Mutating a nanobody against a Chloroflexota sigma factor domain protein

The target is an RNA polymerase sigma factor 70 region 4 type 2 domain-containing protein from Chloroflexota.

Target sequence: MVERVRDYFILIGHAWICPDCRQRLLAEPETIIVGHKLSDEERACILVLTDESFGTMMTLATATGITVEDVHMAVDHPRSRLRHLGVYRRR

Starting nanobody, numbered sequentially along the chain: QWQLVESGGGLVQAGGSLRLSCTASGFTFSIYMMGWYRQTAGNEREWVAFINPLGGTVYADSVKGRFTISRDNAKNTVYLQMNSLKPEDTAVYYCAAINLGRLFRSWGQGTPVTVSS

Nothing here is measured; every structure and outcome is a prediction.

1. What does L100I in the binder's CDR3 do? The candidate is expected to be a stronger binder and becomes the running best. Ile100 keeps leucine's backbone hydrogen bond to target Arg6 and its packing against Tyr8, Glu41, Cys45 and Gly65. It loses a backbone bond to Gly65 but reaches Glu42, while binder Met33 gains contact with Glu41. Isoleucine's branching may fit this patch more closely.

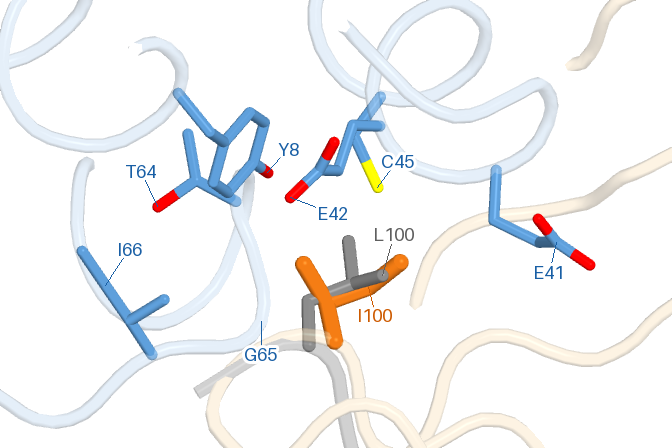
L100I is shown with the old side chain gray, the new one orange, and target residues including Tyr8, Glu42 and Cys45 blue. The close-ups each come from a single predicted structure, whose polar contacts are dashed; the text follows the consensus of the predictions, so the two can differ.

2. How do L54E, T57Y and I98N fare together? They are far inferior by the score. Previously, Leu54 rested on target Thr62 and Ala63, Thr57 grazed Val48, and Ile98 lay against Glu41. The candidate cannot be placed reliably on the target, so no new contacts explain the drop.

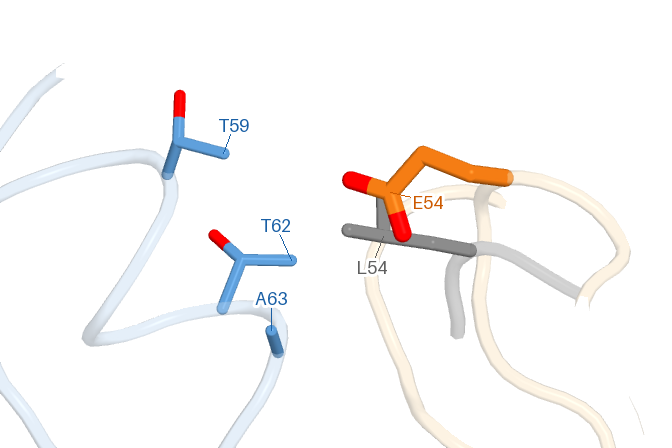
L54E is shown with target Thr59, Thr62 and Ala63.

3. What happens with L54E alone? A weaker binder is expected. Leucine's packing on target Thr62 and Ala63 gives way to no lasting contact, and binder Ile100 loses target Glu42. A charged side chain probably suits these methyl-bearing residues poorly.

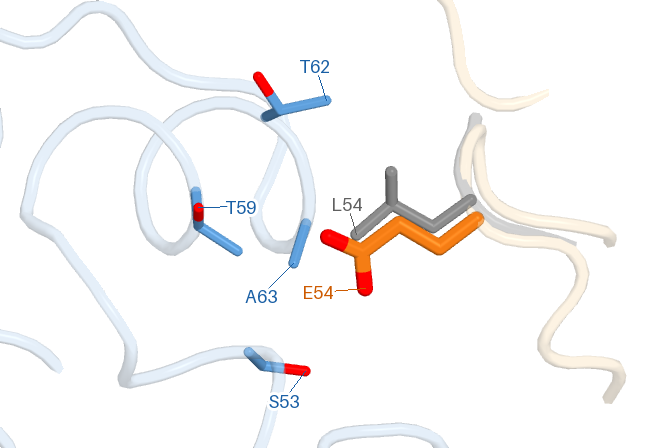
L54E appears beside target Ser53, Thr59, Thr62 and Ala63.

4. What comes of pairing T57Y and V58N in CDR2? The pair is inferior by the score. Tyr57, like threonine, only brushes target Val48. Asn58 keeps valine's contacts with target Ala44 and Val48 and bonds to the Ala44 backbone, but gives up Leu47. Binder Met33, Phe50 and Ile98 all leave target Glu41, losses that may outweigh new packing by binder Trp47 and Phe50.

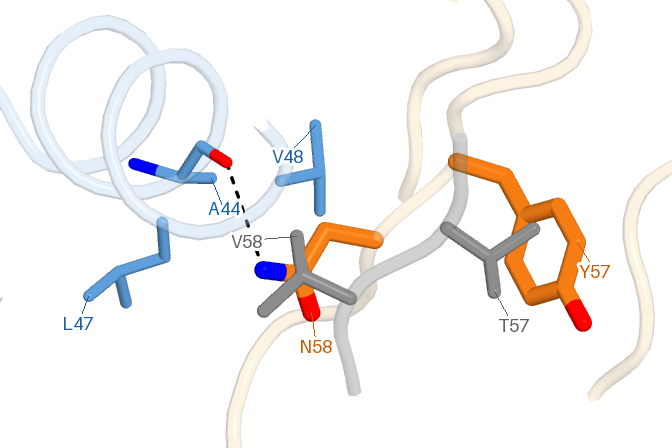
V58N and T57Y are drawn with target Ala44, Leu47 and Val48.

5. Where do P53L, I100V and G101E leave the design? It is expected to be a weaker binder. Leu53 still meets target Thr62, but Val100 retains only Tyr8 of isoleucine's packing partners. Glu101 keeps glycine's backbone bonds and reaches target Ile66 and Asp70, bringing two negative charges together. Lost packing and repulsion are both plausible causes.

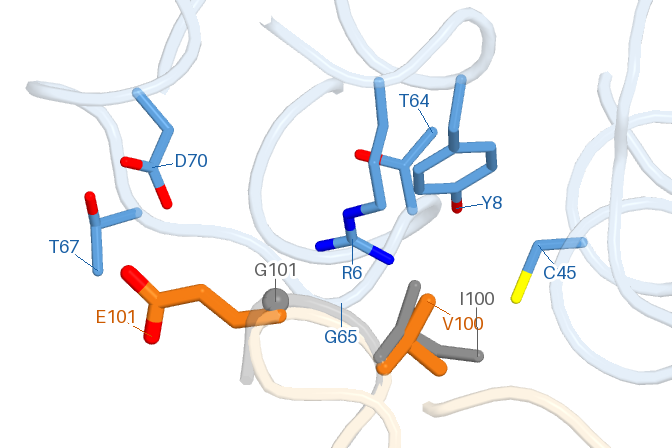
I100V and G101E are shown near target Arg6, Tyr8, Gly65 and Asp70.

6. How does I98H in CDR3 compare with the running best? By the score, it is inferior. Histidine lies against target Glu41 as isoleucine did, but binder Met33 loses Glu41 and binder Ile100 loses Glu42. The ring may unsettle its neighbors.

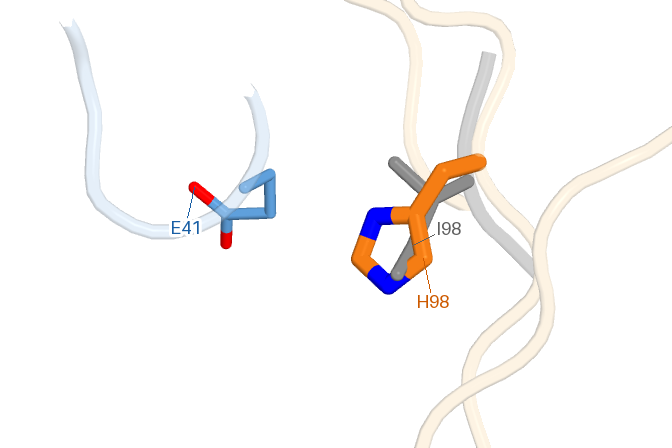
I98H appears beside target Glu41.

7. What is the effect of T57V with I100Q? The expectation is a weaker binder. Position 57 still only skims target Val48. Gln100 preserves isoleucine's contacts and adds hydrogen bonds to the backbones of target Glu41 and Gly65. The contacts do not explain the decline, though burying a polar amide may carry a cost.

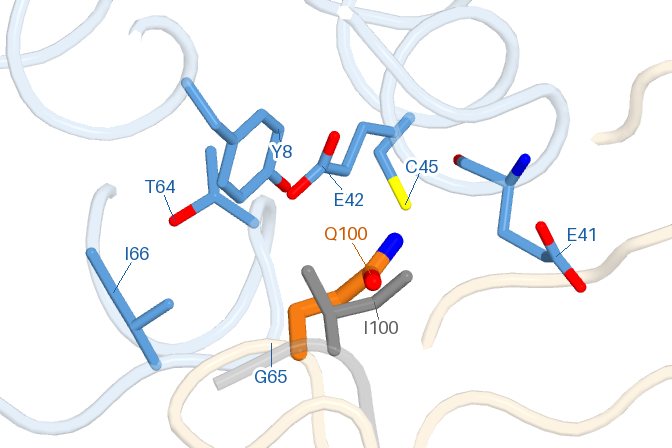
I100Q is drawn among target Tyr8, Glu41, Cys45 and Gly65.

8. What follows from F50H in CDR2? This candidate is far inferior by the score. Phenylalanine covered target Glu41 and Ala44, whereas histidine hydrogen-bonds to Glu41 and leaves Ala44. Binder Met33 and Ile98 also lose Glu41, and binder Leu54 loses target Ala63. The new bond seems a poor exchange for a hydrophobic side chain.

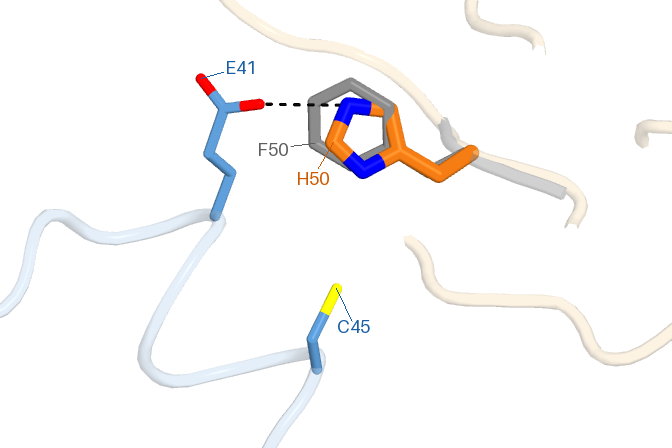
F50H is shown with target Glu41 and Cys45, the old binder overlaid on the new pose.

9. How does the combination T57Y, V58N and I98N perform? It is superior by the score and becomes the running best. Tyr57 stays marginal, and Asn58 again trades target Leu47 for a bond to the Ala44 backbone. Asn98 replaces packing on target Glu41 with a hydrogen bond, while binder Met33 shifts to target Thr64 and Gly65. Only I98N separates this candidate from candidate 4, so it makes the difference in this setting, perhaps because a small amide suits the nearby carboxylate.

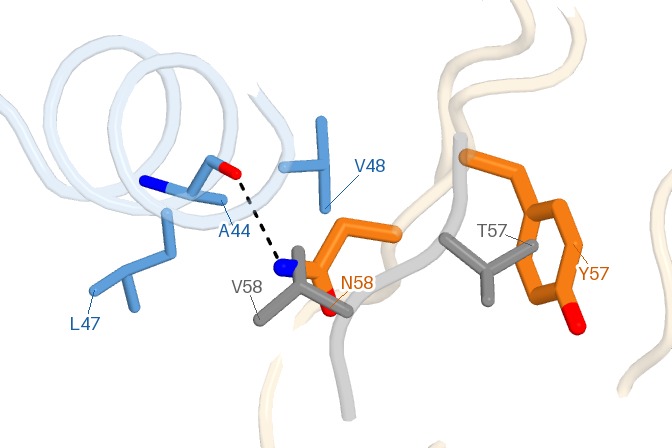
V58N and T57Y appear with target Ala44, Leu47 and Val48.

10. What does N58R bring? A much weaker binder is expected. Arginine reaches target Leu47 but forfeits asparagine's hydrogen bond and its packing on Ala44 and Val48, and binder Met33 slips off target Thr64 and Gly65. The side chain is probably too long to sit close to this helix.

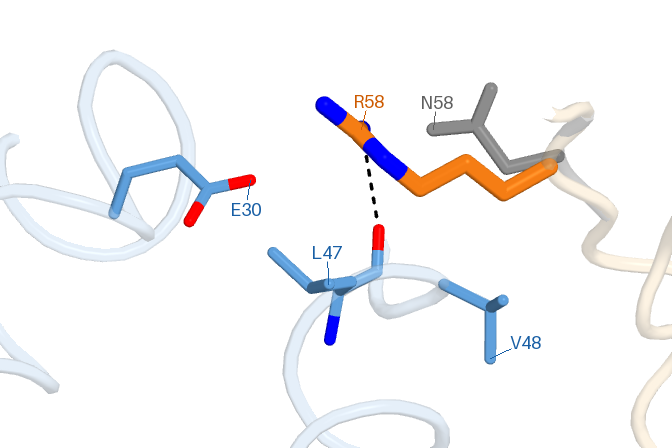
N58R is shown with target Glu30, Leu47 and Val48, the old binder overlaid on the new pose.

11. What about F50L together with F104S? The result is expected to be a stronger binder, and both mutations enter the running best. Leu50 keeps the ring's contacts with target Ala44 and Cys45 but not Val48, and position 104 has no stable partner before or after. Binder Leu54 gains target Thr59, and a backbone bond to target Gly65 passes from Ile100 to Gly101. A smaller hydrophobic residue at 50 may let the loops settle, though neither mutation is tested alone.

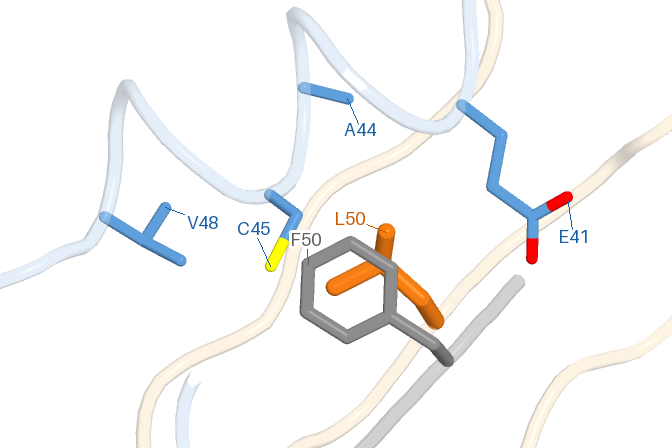
F50L is drawn with target Glu41, Ala44, Cys45 and Val48.

12. How does L50H turn out? By the score, it is far inferior. Histidine still touches target Ala44 and Cys45, but binder Asn98 and Gly101 lose their hold on target Gly65. Together with candidate 8, this suggests that a polar ring is poorly tolerated against these small, nonpolar side chains.

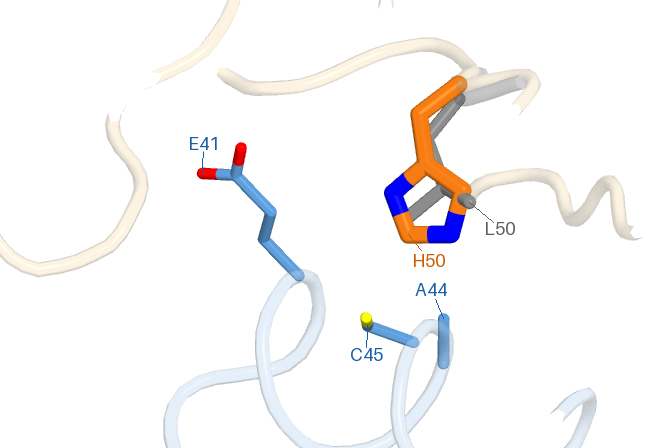
L50H appears beside target Glu41, Ala44 and Cys45.

13. What results from L54P, G56L and G101Y? The candidate is expected to be a much weaker binder. Pro54 loses leucine's contacts with target Glu52, Ser53, Thr59 and Ala63, while Leu56 packs against target Val48, which glycine only grazed. Tyr101 lies against target Phe9, Gly65, Ile66 and Asp70 but lacks glycine's backbone bond to Gly65. The added bulk apparently cannot repay these losses, although no single mutation can be blamed.

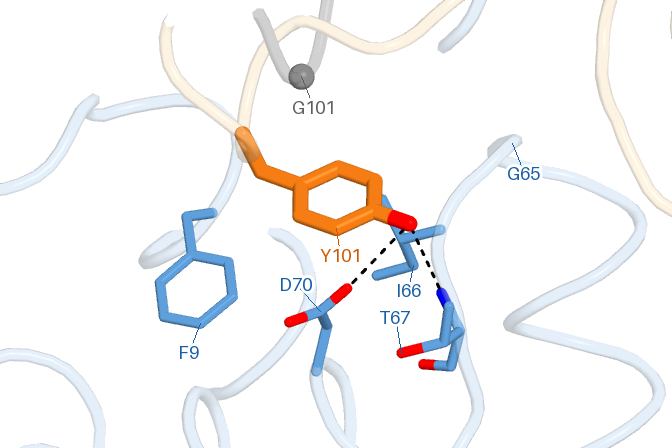
G101Y is shown with target Phe9, Gly65, Ile66 and Asp70, the old binder overlaid on the new pose.

14. How do P53T, I100L and R102T compare? They are about level by the score and are not kept. Thr53 adds a hydrogen bond to its packing on target Thr62, and Leu100 adds a backbone bond to target Gly65. Position 102 leaves the like-charged target Arg6 for Phe9 and a hydrogen bond to Asp70. Binder Met33 loses target Thr64, but why the extra bonds bring no gain is unclear.

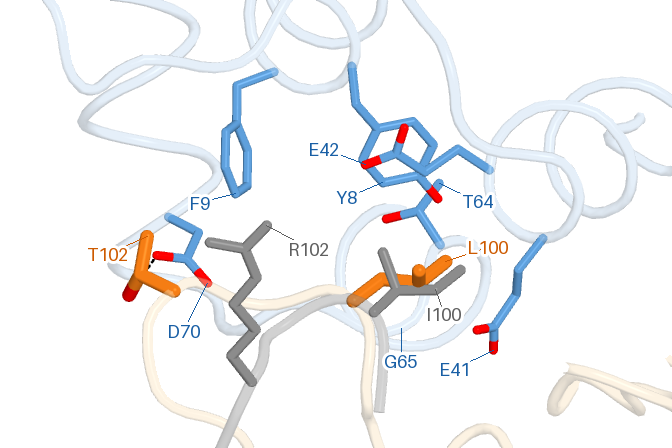
I100L and R102T are drawn near target Tyr8, Phe9, Gly65 and Asp70.

15. What do N58Y and L103P do? The pair is inferior by the score. Tyr58 adds packing on target Leu47 but loses the bond to the Ala44 backbone, and Pro103 drops leucine's faint contact with target Thr67. The missing bond or a stiffened CDR3 may outweigh a new salt bridge from binder Arg102 to target Asp70.

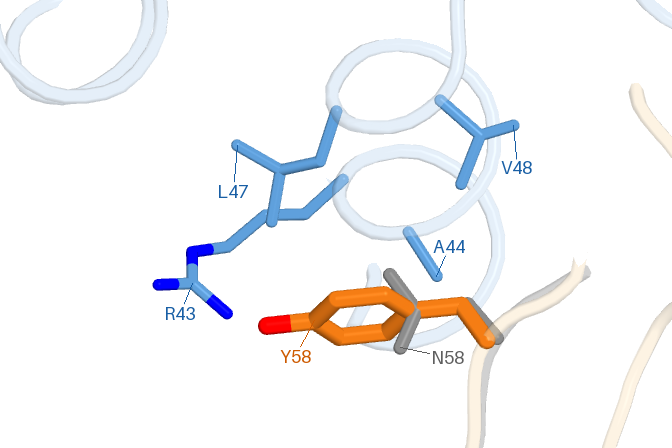
N58Y appears with target Arg43, Ala44, Leu47 and Val48.

16. And L103Y by itself? Predicted binding is essentially unchanged, and the running best stands. Leucine hardly reached target Thr67, and tyrosine finds no lasting partner, so this position seems peripheral. New contacts from binder residues 31 to 33 to target Thr62 bring no evident benefit.

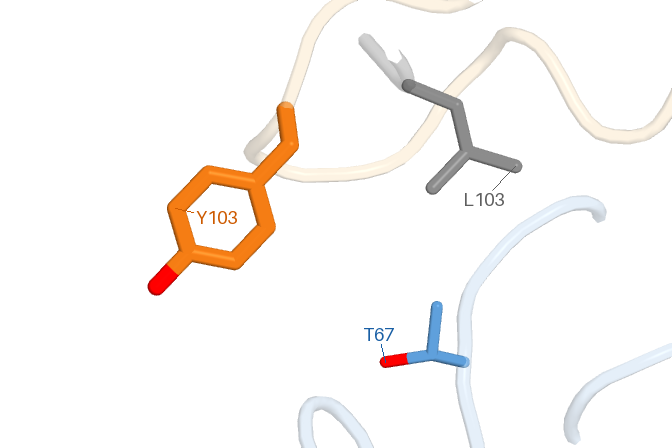
L103Y is shown beside target Thr67.

17. How does N99R in CDR3 fare? It is expected to be a weaker binder. Asparagine's hydrogen bond to target Glu41 gives way to a backbone bond to Gly65, with no salt bridge to the glutamate. Binder Ile100 and Gly101 lose their respective bonds to target Arg6 and Gly65. Despite other new bonds, the rearranged loop appears to fit less well.

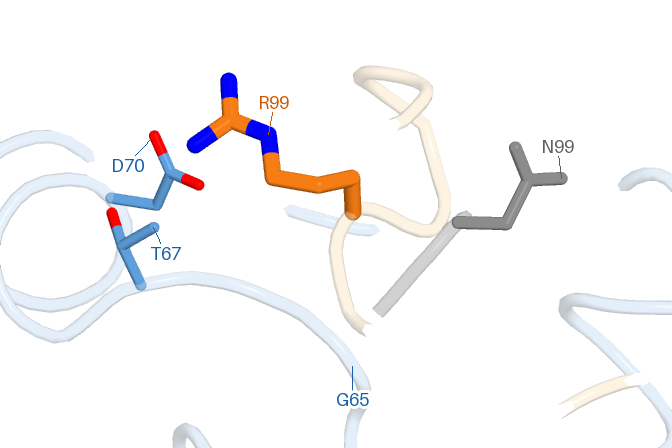
N99R is shown with target Gly65, Thr67 and Asp70, the old binder overlaid on the new pose.

18. What comes of I31F with R102Y? The candidate roughly ties by the score and is set aside. Position 31 in CDR1 only brushes target Thr62 either way. Tyr102 ends both the charge repulsion and the packing with target Arg6, and binder Leu54 loses target Thr59, so the effects may cancel.

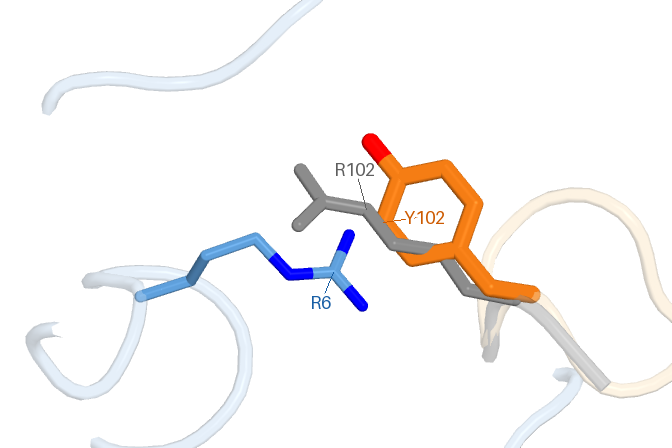
R102Y appears beside target Arg6.

The overall best is candidate 11, which carries F50L, T57Y, V58N, I98N, L100I and F104S. It is expected to be a much stronger binder than the starting nanobody, and its interface is predicted with confidence.

Final sequence: QWQLVESGGGLVQAGGSLRLSCTASGFTFSIYMMGWYRQTAGNEREWVALINPLGGYNYADSVKGRFTISRDNAKNTVYLQMNSLKPEDTAVYYCAANNIGRLSRSWGQGTPVTVSS

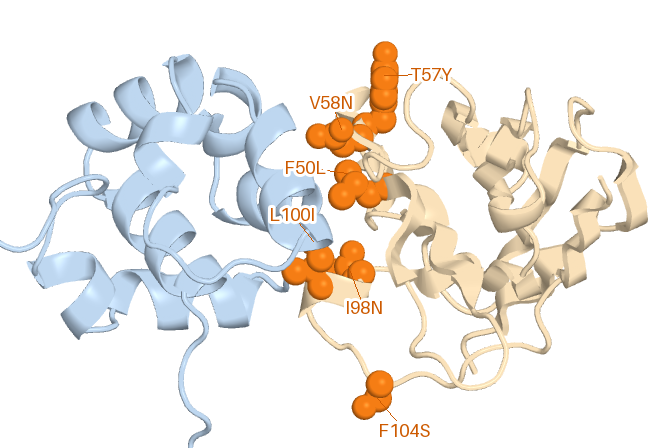
The whole final complex shows the target in pale blue and the binder in pale orange, with side chains that differ from the start as orange spheres.

The predictions favor hydrophobic side chains at three binder positions: Leu50 against target Ala44 and Cys45, Leu54 against the patch around Thr59 and Ala63, and Ile100 among Tyr8, Glu41, Glu42 and Cys45. They also favor small amides nearby. Asn58 bonds to the target's Ala44 backbone, though it is favored over valine only in combination with Tyr57 and Asn98. In the final model, Asn98 rests on target Gly65, while Asn99 and framework Tyr37 bond to target Glu41. Binder Met33 and Trp47 add packing, and the backbone at Ile100 and Gly101 ties CDR3 to target Arg6 and Gly65.

The predictions disfavor histidine at binder positions 50 and 98, glutamate at 54, and arginine at 58 and 99. Larger residues at 101 and proline at 54 are suspect, though tested only alongside other mutations. Aromatic residues at the peripheral positions 31, 102 and 103 make little difference, and an extra hydrogen bond is not by itself a sign of stronger predicted binding.